Mutating a minibinder against a glyoxalase-related protein

The target is a glyoxalase-related protein domain-containing protein from Alphaproteobacteria: MSNSPTTAEEAKKQAKLLRSKLKDDGLEISHSKSLELIAQQYGFRDWNTMFARFGNRPTRAWQQGDRVSGLYLSQAFQAEIIAVKKLSDGTYRLTFQFDQPVDVITFEGMSNYRSRTSQVIGPDGTTREKTSDGRPHMILDI

The starting design is an 84-residue minibinder: DIYEEMLEEYYQFFLEFYRYVRENPERLPDRQVLDDFGFLLVEFVNEVEEFAEEMTEEQRRRARRLRRIILRLFRRIREIFENQ

Here is the predicted structure of the unmutated complex.
């Protein structure tokens, strides 16, 4: 499965690539049709619905004491936010106390448990930092 | 202290990984494990920079020393992977 786009720009890039690939196969589609197909590929009724998701995403302000869940380096967690600093660019530096230690890297008898981590989280609940395959290091459930 | 815990945790992660790959060059873990430690290195650098103004001068000096050590450890780990 392809990585799901998190911005309208990413979605538009995928639509352009799809249009180009289909043209190479002898199928010409319009730009608007390619956007509709991308939206449907990711489970949206139509492009306007997908686009509204990007443009109407709620912005979250976090506070010390908030309880959150999400993925950290692909591992599910539940945590309390124990420190918050709002940064000048609209992001938040959050410190998470995990309810259970998270084993973030495992192989052959080695475990790397973290009970606490600090991350710079954007308004959409994700880090700017991404894995090599394009997933944010941390994704908070909103 | 939360910052001293953070610094020591990162150091131990990279030191233990280095020891493992140095001692087991014929049984290296999958490349994804190396990439995961690369993510931790980026997180370390960012976290030190983001918290620098909240640290004491002694903690900032320790963070700078550990940054150099961890970068050197990771470079040596990568060299071991590249030689296999």
């Amino acid at each position: 499965m392809s990585n799901s786009p998190t911005t309208a720009e990413e979605a538009k890039k995928q639509a352009k690539l799809l249009r180009s690939k289909l043209k190479d196969d002898g199928l010409e589609i319009s730009h608007s049709k390619s956007l509709e197909l991308i939206a449907q590929q990711y489970g949206f009724r139509d492009w306007n619905t997908m686009f509204a998701r990007f443009g109407n995403r709620p912005t979250r302000a976090w506070q010390q004491g908030d309880r959150v869940s999400g993925l950290y380096l692909s591992q599910a967690f539940q945590a309390e936010i124990i420190a918050v600093k709002k940064l000048s660019d609209g992001t938040y530096r959050l410190t998470f106390q995990f309810d259970q230690p998270v084993d973030v890297i495992t192989f052959e008898g080695m475990s790397n448990y973290r009970s606490r981590t600090s991350q710079v989280i954007g308004p959409d609940g994700t880090t700017r930092e991404k894995t090599s395959d394009g997933r944010p290091h941390m994704i908070l459930d909103i | 202290d939360i910052y001293e815990e953070m610094l020591e945790e990162y150091y131990q992660f990279f030191l233990e990984f280095y020891r493992y790959v140095r001692e087991n060059p014929e049984r290296l873990p999958d490349r994804q494990v190396l990439d995961d430690f690369g993510f931790l290195l980026v997180e370390f650098v960012n976290e030190v920079e983001e918290f620098a103004e909240e640290m004491t001068e002694e903690q900032r000096r320790r963070a700078r020393r550990l940054r150099r050590i961890i970068l050197r450890l990771f470079r040596r780990i990568r060299e071991i992977f590249e030689n296999q």

Two binder helices lie across the target's strands and loops. A target loop offers hydrophobic side chains (Val104, Ile105, Phe107, Met110), while target Tyr72, Ser118, Gln119 and His137 offer hydrogen bonds, and target Arg93, Arg114 and Arg116 supply positive charge. All structures and binding effects here are computed, not measured. Each candidate mutates the best design so far, initially the starting design.

1. Is E9L good or bad for binding, given that the binder's Glu9 rests against target Arg114 and forms a salt bridge with it? Bad, the prediction says. Leucine cannot pair with a charge, but no reliable bound arrangement emerges, so the contacts cannot tell us whether that is the cause.

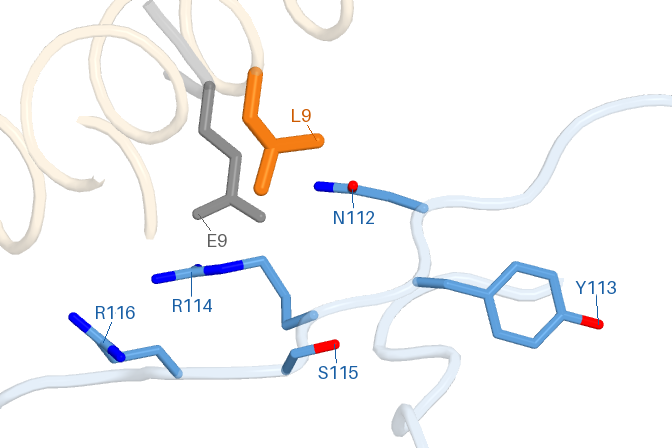
E9L, with the old side chain in gray, the new one in orange and target residues Asn112 to Arg116 in blue. Each close-up shows one of several predicted models, with close polar atoms joined by dashes; some don't hold up in repeat predictions, and the text doesn't count them.

2. E9Y replaces that same partner of target Arg114, so which binds more strongly, this candidate or the starting design? Neither; they are predicted to be equivalent, and the starting design stays. Tyr9 still lies against the arginine, which suggests that a broad aromatic face can stand in for the salt bridge where leucine cannot.

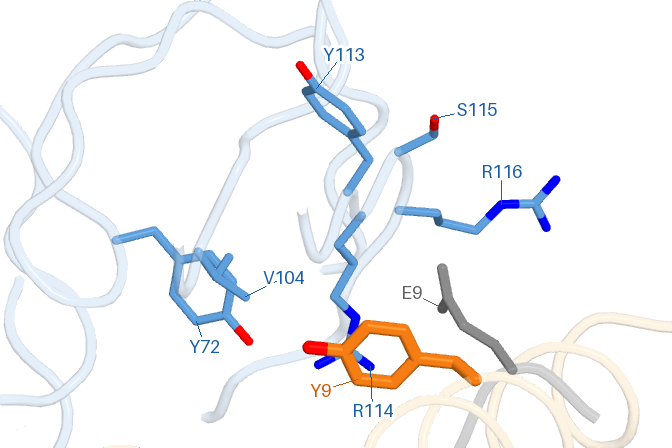
E9Y beside target Tyr113, Arg114, Ser115 and Arg116.

3. The binder's Phe13 lies along target Asn112, Tyr113 and Arg114, its Asp36 meets target Ile105, and its Glu53 has no lasting partner. Can we order F13Q/D36S/E53D without worrying about binding? Yes, binding is expected to hold steady, though the mutations are not kept. Gln13 only grazes its neighbors, Ser36 keeps the isoleucine contact, and the binder's Phe37 reaches target Phe107, perhaps making up the difference.

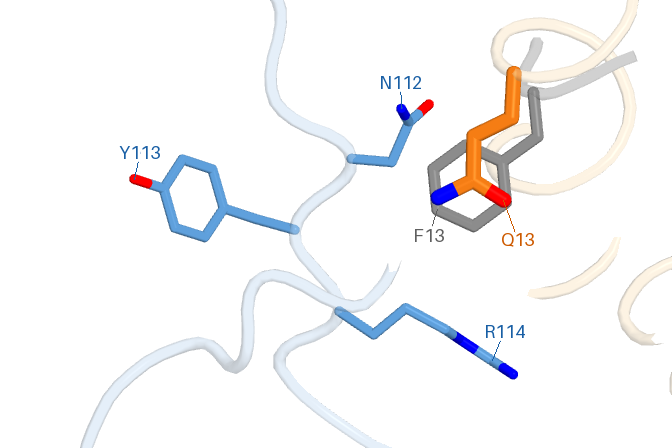
F13Q beside target Asn112, Tyr113 and Arg114.

4. Is the binder worse after Y10F/F13Y/F39R, which alters Phe13, removes Tyr10's hydrogen bond to target Arg114, and takes Phe39 off target Leu73, Thr131 and His137? No, predicted binding is about the same, and nothing is adopted. Phe10 hardly reaches the arginine, Tyr13 meets target Val104 and Asn112, and Arg39 meets target Thr131 and Ser132. New hydrogen bonds from the binder's Asp36 to that serine may offset the losses.

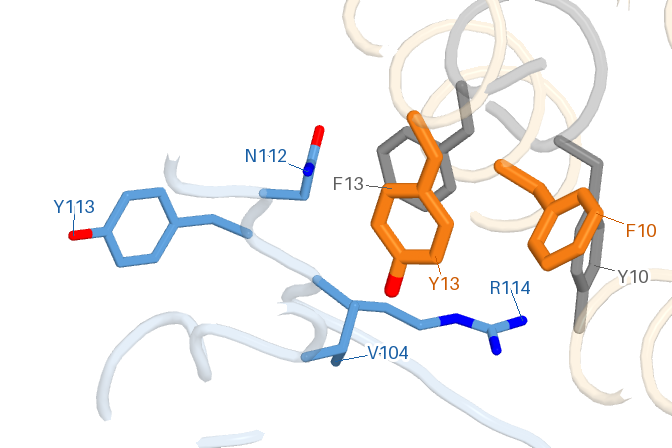
F13Y and Y10F with target Val104, Asn112, Tyr113 and Arg114.

5. F37N/E43V/E54Y replaces Phe37, which contacts target Ile105; Glu43, which bonds to target Tyr72, Gln119 and Arg114; and Glu54, which pairs with target Arg93. Would you call it a gain or a loss? Seemingly a wash in the prediction, so we keep the starting design. The new side chains make little contact, but the binder shifts, bringing its Ile2 onto target Ile82 and its Met6 onto target Thr117 and Ser118. That rearrangement may mask the value of the original contacts.

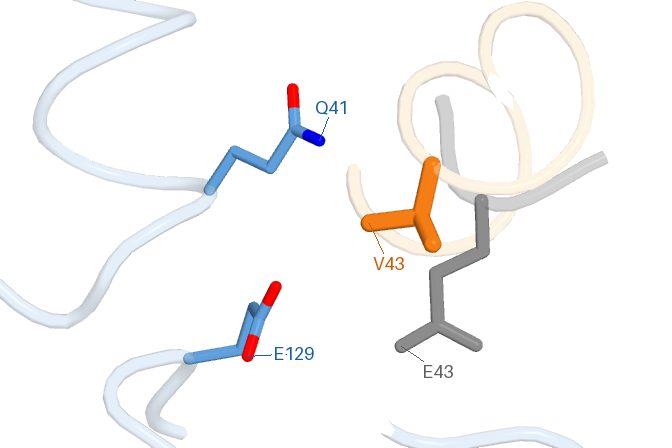
E43V with target Gln41 and Glu129, the old binder laid onto the new pose.

6. Is binding preserved with I2Q, where the binder's Ile2 leans on target Arg116? Yes, predicted binding is essentially preserved, and the starting design stands. Gln2 hydrogen-bonds to the arginine while the binder's Glu5 loses its salt bridge there, plausibly an even trade.

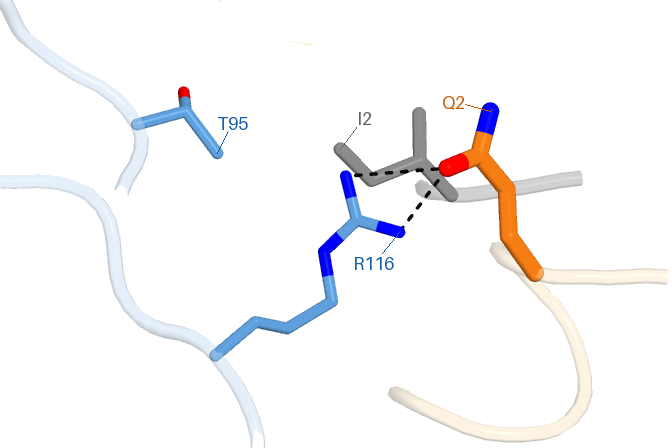
I2Q beside target Thr95 and Arg116.

7. F13L/F39L/V42H removes the binder's rings at target Asn112 to Arg114 and around target Leu73, and changes Val42, which has no steady partner. Good or bad for binding? Neither, as computed, and none of it is retained. Leu13 meets target Val104 and Asn112, Leu39 meets target Thr131 and Ser132, and His42 brushes target Glu129. Smaller hydrophobic side chains seem adequate in this combination.

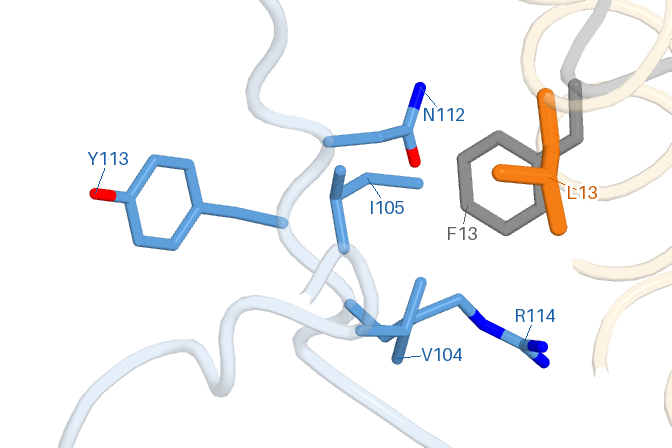
F13L among target Val104, Ile105, Asn112, Tyr113 and Arg114.

8. The binder's Glu16 grazes target Met110, its Phe17 sits on target Phe107, and its Glu50 holds target Arg93 through packing, a salt bridge and a backbone hydrogen bond. Which binds more strongly, E16N/F17Y/E50N or the starting design? The candidate is predicted to be far stronger and becomes the best design so far. In a shifted pose, Tyr17 lies against target Ile105 and Met110, Asn16 brushes target Asn112, and Asn50 keeps only the backbone bond. The binder's Asp36 gains a hydrogen bond to target Thr106 and contact with target Phe107. A better fit along this loop is a plausible reason, but no single mutation can take the credit.

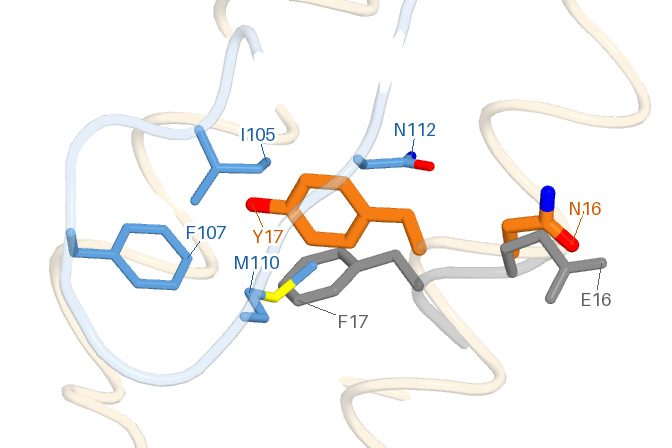
F17Y and E16N with target Ile105, Phe107, Met110 and Asn112, the old binder laid onto the new pose.

9. Can we safely order V33A, trimming a valine that rests on target Phe107? No, predicted binding drops sharply, so Val33 stays. Ala33 scarcely reaches the ring, the pose shifts, and the binder's Asp36 loses the ring too. Valine's branched bulk probably helps seat this part of the loop.

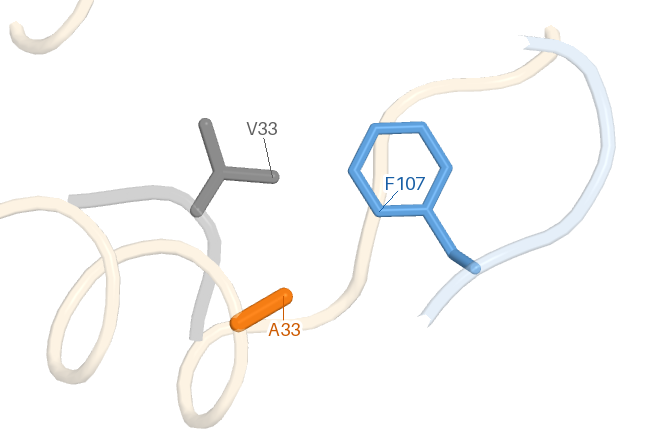
V33A beside target Phe107, the old binder laid onto the new pose.

10. The binder's Tyr17 contacts target Ile105 and Met110, its Tyr20 shares that methionine, and its Glu47 bonds to target Arg114 and Ser118. Is it a worse binder after Y17R/Y20H/E47N? Yes, far worse by prediction, and the candidate is dropped. There is no trustworthy pose to inspect. Placing a charge against hydrophobic residues or removing a salt bridge could each hurt, but we cannot separate the mutations.

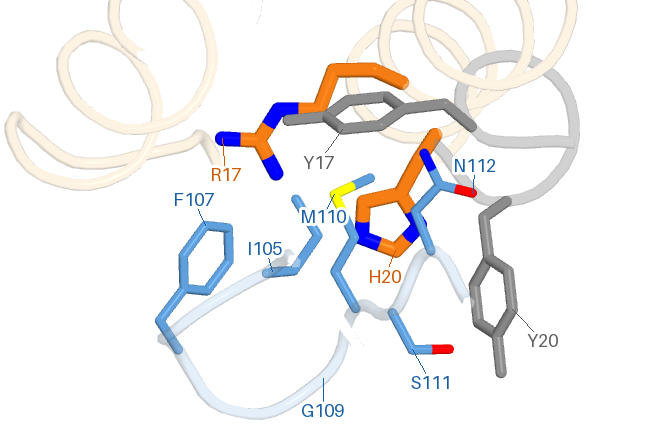
Y17R and Y20H with target Ile105, Phe107, Met110 and Asn112.

11. Is F39T a gain or a loss, in your view, when the binder's Phe39 presses on target Leu73 and His137? Seemingly a large gain in predicted binding, and it is carried forward. Thr39 keeps the leucine contact, while the binder's Val42 takes up the histidine. Farther away, its Glu9 regains the salt bridge to target Arg114 and its Arg27 hydrogen-bonds to the backbone of target Glu108. The compact threonine may let the helices settle better, although leucine here brought no gain amid other mutations.

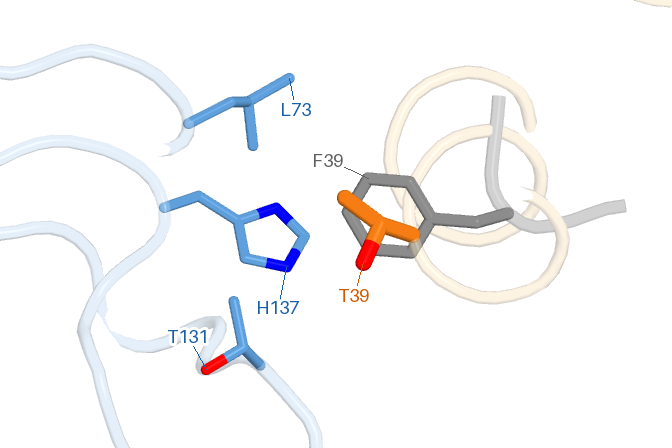
F39T beside target Leu73, Thr131 and His137.

12. R27D/V42N/E43F replaces Arg27, bonded to target Glu108; Val42, against target Glu129 and His137; and Glu43, bonded to target Tyr72, Arg114, Gln119 and His137. Is binding preserved? No, it is predicted to be greatly reduced, and the mutations are discarded. Asp27 and Asn42 find no stable partners, and Phe43 lies against target Tyr72 and Val104 without the polar bonds. A ring probably suits that polar site poorly, though the other mutations may share the blame.

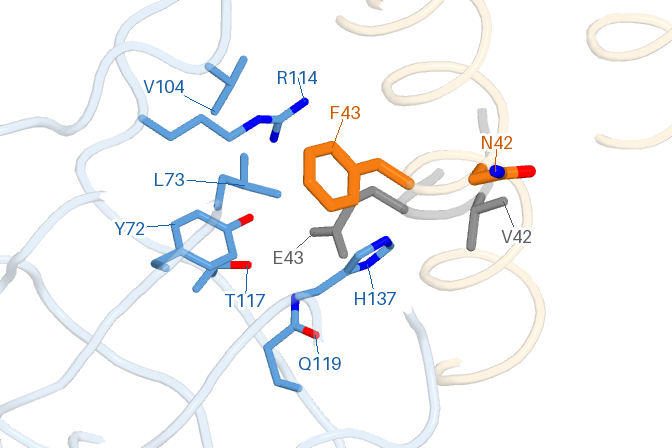
E43F and V42N with target Tyr72, Val104, Arg114, Gln119 and His137.

13. The binder's Arg31 skims target Ser132, its Thr39 touches target Leu73, and its Asn50 backbone bonds to target Arg93. Is R31E/T39R/N50R good or bad for binding? Very bad, as modelled, so it is set aside. No dependable pose is available to explain this, though repulsion between Arg50 and target Arg93 is one possibility.

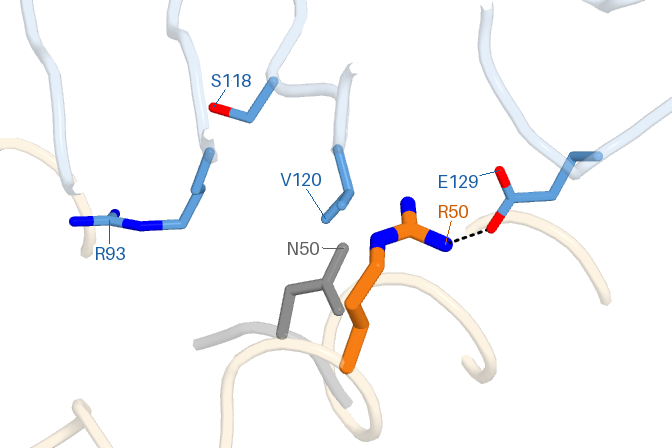
N50R with target Arg93, Ser118, Val120 and Glu129.

14. R27Y changes only the arginine that bonds to the backbone of target Glu108, so how does it rank against the best design so far? The design with Arg27 is predicted to bind far more strongly and is kept. Tyr27 makes no lasting contact, and the bonds from binder Glu9 to target Arg114 and binder Asn16 to target Asn112 disappear. Arginine's long, flexible reach may help position the target loop in this pose.

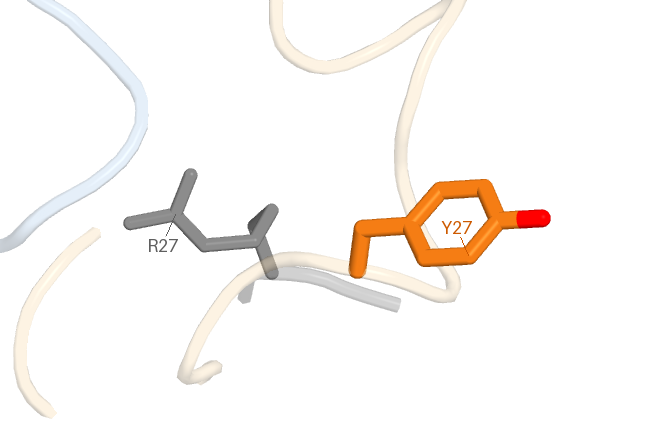
R27Y, the old binder laid onto the new pose, with no target residue near enough to draw.

15. Can we order M6R without worry, since the binder's Met6 only brushes target Arg114? No, binding is expected to fall steeply, and Met6 remains. Arg6 finds no steady partner, the binder's Glu9 loses its salt bridge, and its Phe13 loses contacts at target Asn112 and Tyr113. Added positive charge near target Arg114 may unsettle the whole stretch.

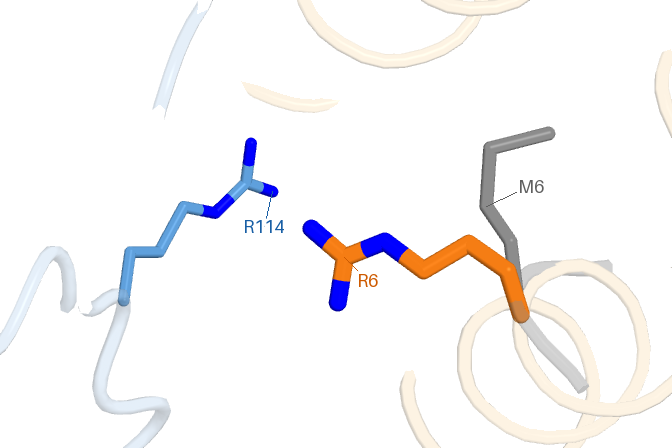
M6R near target Arg114, the old binder laid onto the new pose.

16. Is the binder worse after L40T, when its Leu40 only lightly touches target Val104, Ile105 and Asn112? Yes, it is predicted to bind worse, so Leu40 stays. Thr40 skims target Leu73 and Arg114, and the binder loses hydrogen bonds to the backbone of target Thr106 and Glu108. Leucine may supply hydrophobic filling beside the loop that the shorter, polar threonine cannot.

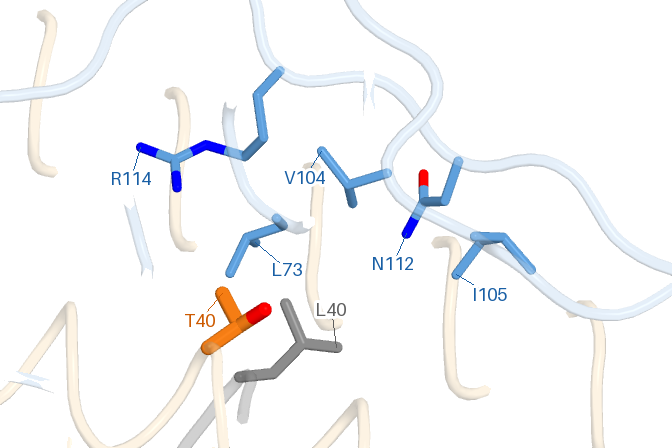
L40T among target Leu73, Val104, Ile105, Asn112 and Arg114.

17. Does binding survive F13G/D35S/E43H, which replaces Phe13 along target Asn112 to Arg114, Asp35 bonded to target Ser132, and Glu43 in its polar site around target Tyr72? It is much reduced in the prediction, and the candidate is left behind. Gly13 barely reaches the asparagine, and Ser35 has no steady contact. His43 keeps hydrogen bonds to target Tyr72, Gln119 and His137 but lacks the salt bridge to target Arg114. The missing charge may matter, as may glycine's lack of packing and its tendency to loosen a helix.

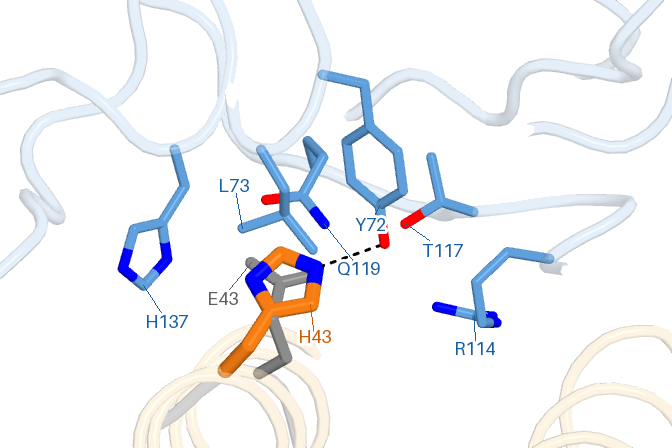
E43H with target Tyr72, Leu73, Arg114, Gln119 and His137.

18. Would you judge Y20N a gain or a loss, given that the binder's Tyr20 covers target Phe107, Gly109 and Met110? Seemingly a gain in computed binding, and it is kept. Asn20 still touches the methionine and adds hydrogen bonds to target Asn112 and the backbone of target Ser111. The binder's Glu9 switches from target Arg114 to Arg116, and its Arg27 lets go of target Glu108. A small amide appears to match the loop's polar groups better than the ring does.

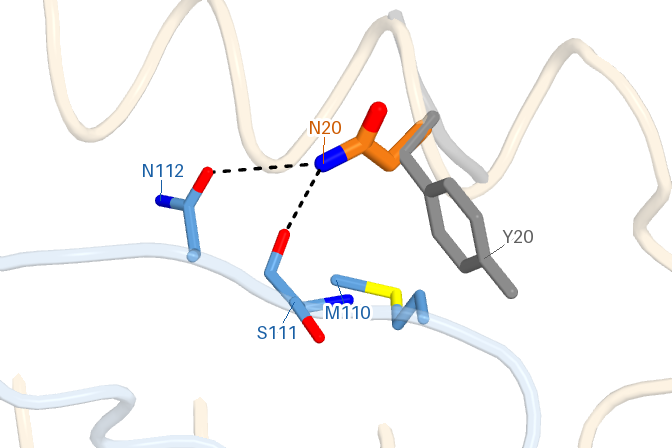
Y20N with target Met110, Ser111 and Asn112, the old binder laid onto the new pose.

The best design overall carries E16N/F17Y/Y20N/F39T/E50N, has a confidently modelled interface, and is predicted to bind far better than the start: DIYEEMLEEYYQFFLNYYRNVRENPERLPDRQVLDDFGTLLVEFVNEVENFAEEMTEEQRRRARRLRRIILRLFRRIREIFENQ

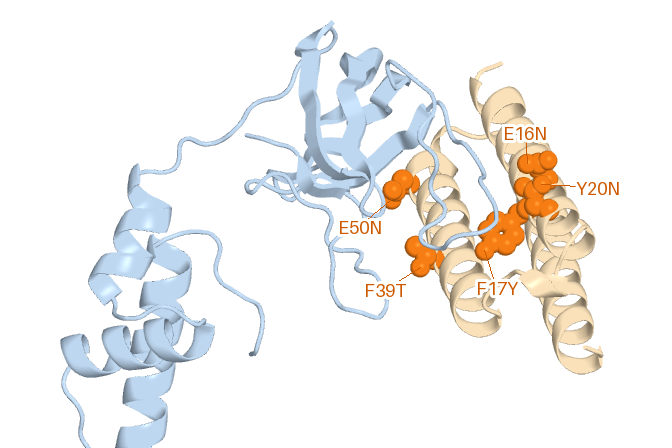
The whole final complex, with the target in pale blue, the binder in pale orange and side chains that differ from the start as orange spheres.

What, then, does this target want from a binder? Along the target loop from Val104 to Arg114, the predictions favor hydrophobic packing edged with hydrogen bonds. The binder's Phe13, Tyr17, Val33 and Leu40 supply the packing, and its Tyr10, Asn16, Asn20 and Asp36 supply the bonds. Bigger is not always better: asparagine at binder position 20 and threonine at 39 each outrank an aromatic ring.

Elsewhere, the favored design meets positive charge with acids: binder Glu5 and Glu9 at target Arg116, binder Glu43 and Glu47 at target Arg114, and binder Glu54 at target Lys85 and Arg93. Glu43 also links target Tyr72, Gln119 and His137, although no candidate tests it alone.

The predictions argue against shrinking the binder's Val33, or placing threonine at 40, leucine at 9, arginine at 6 or tyrosine at 27. They also favor caution with lightly touching residues, since changing one can disturb contacts well beyond its own.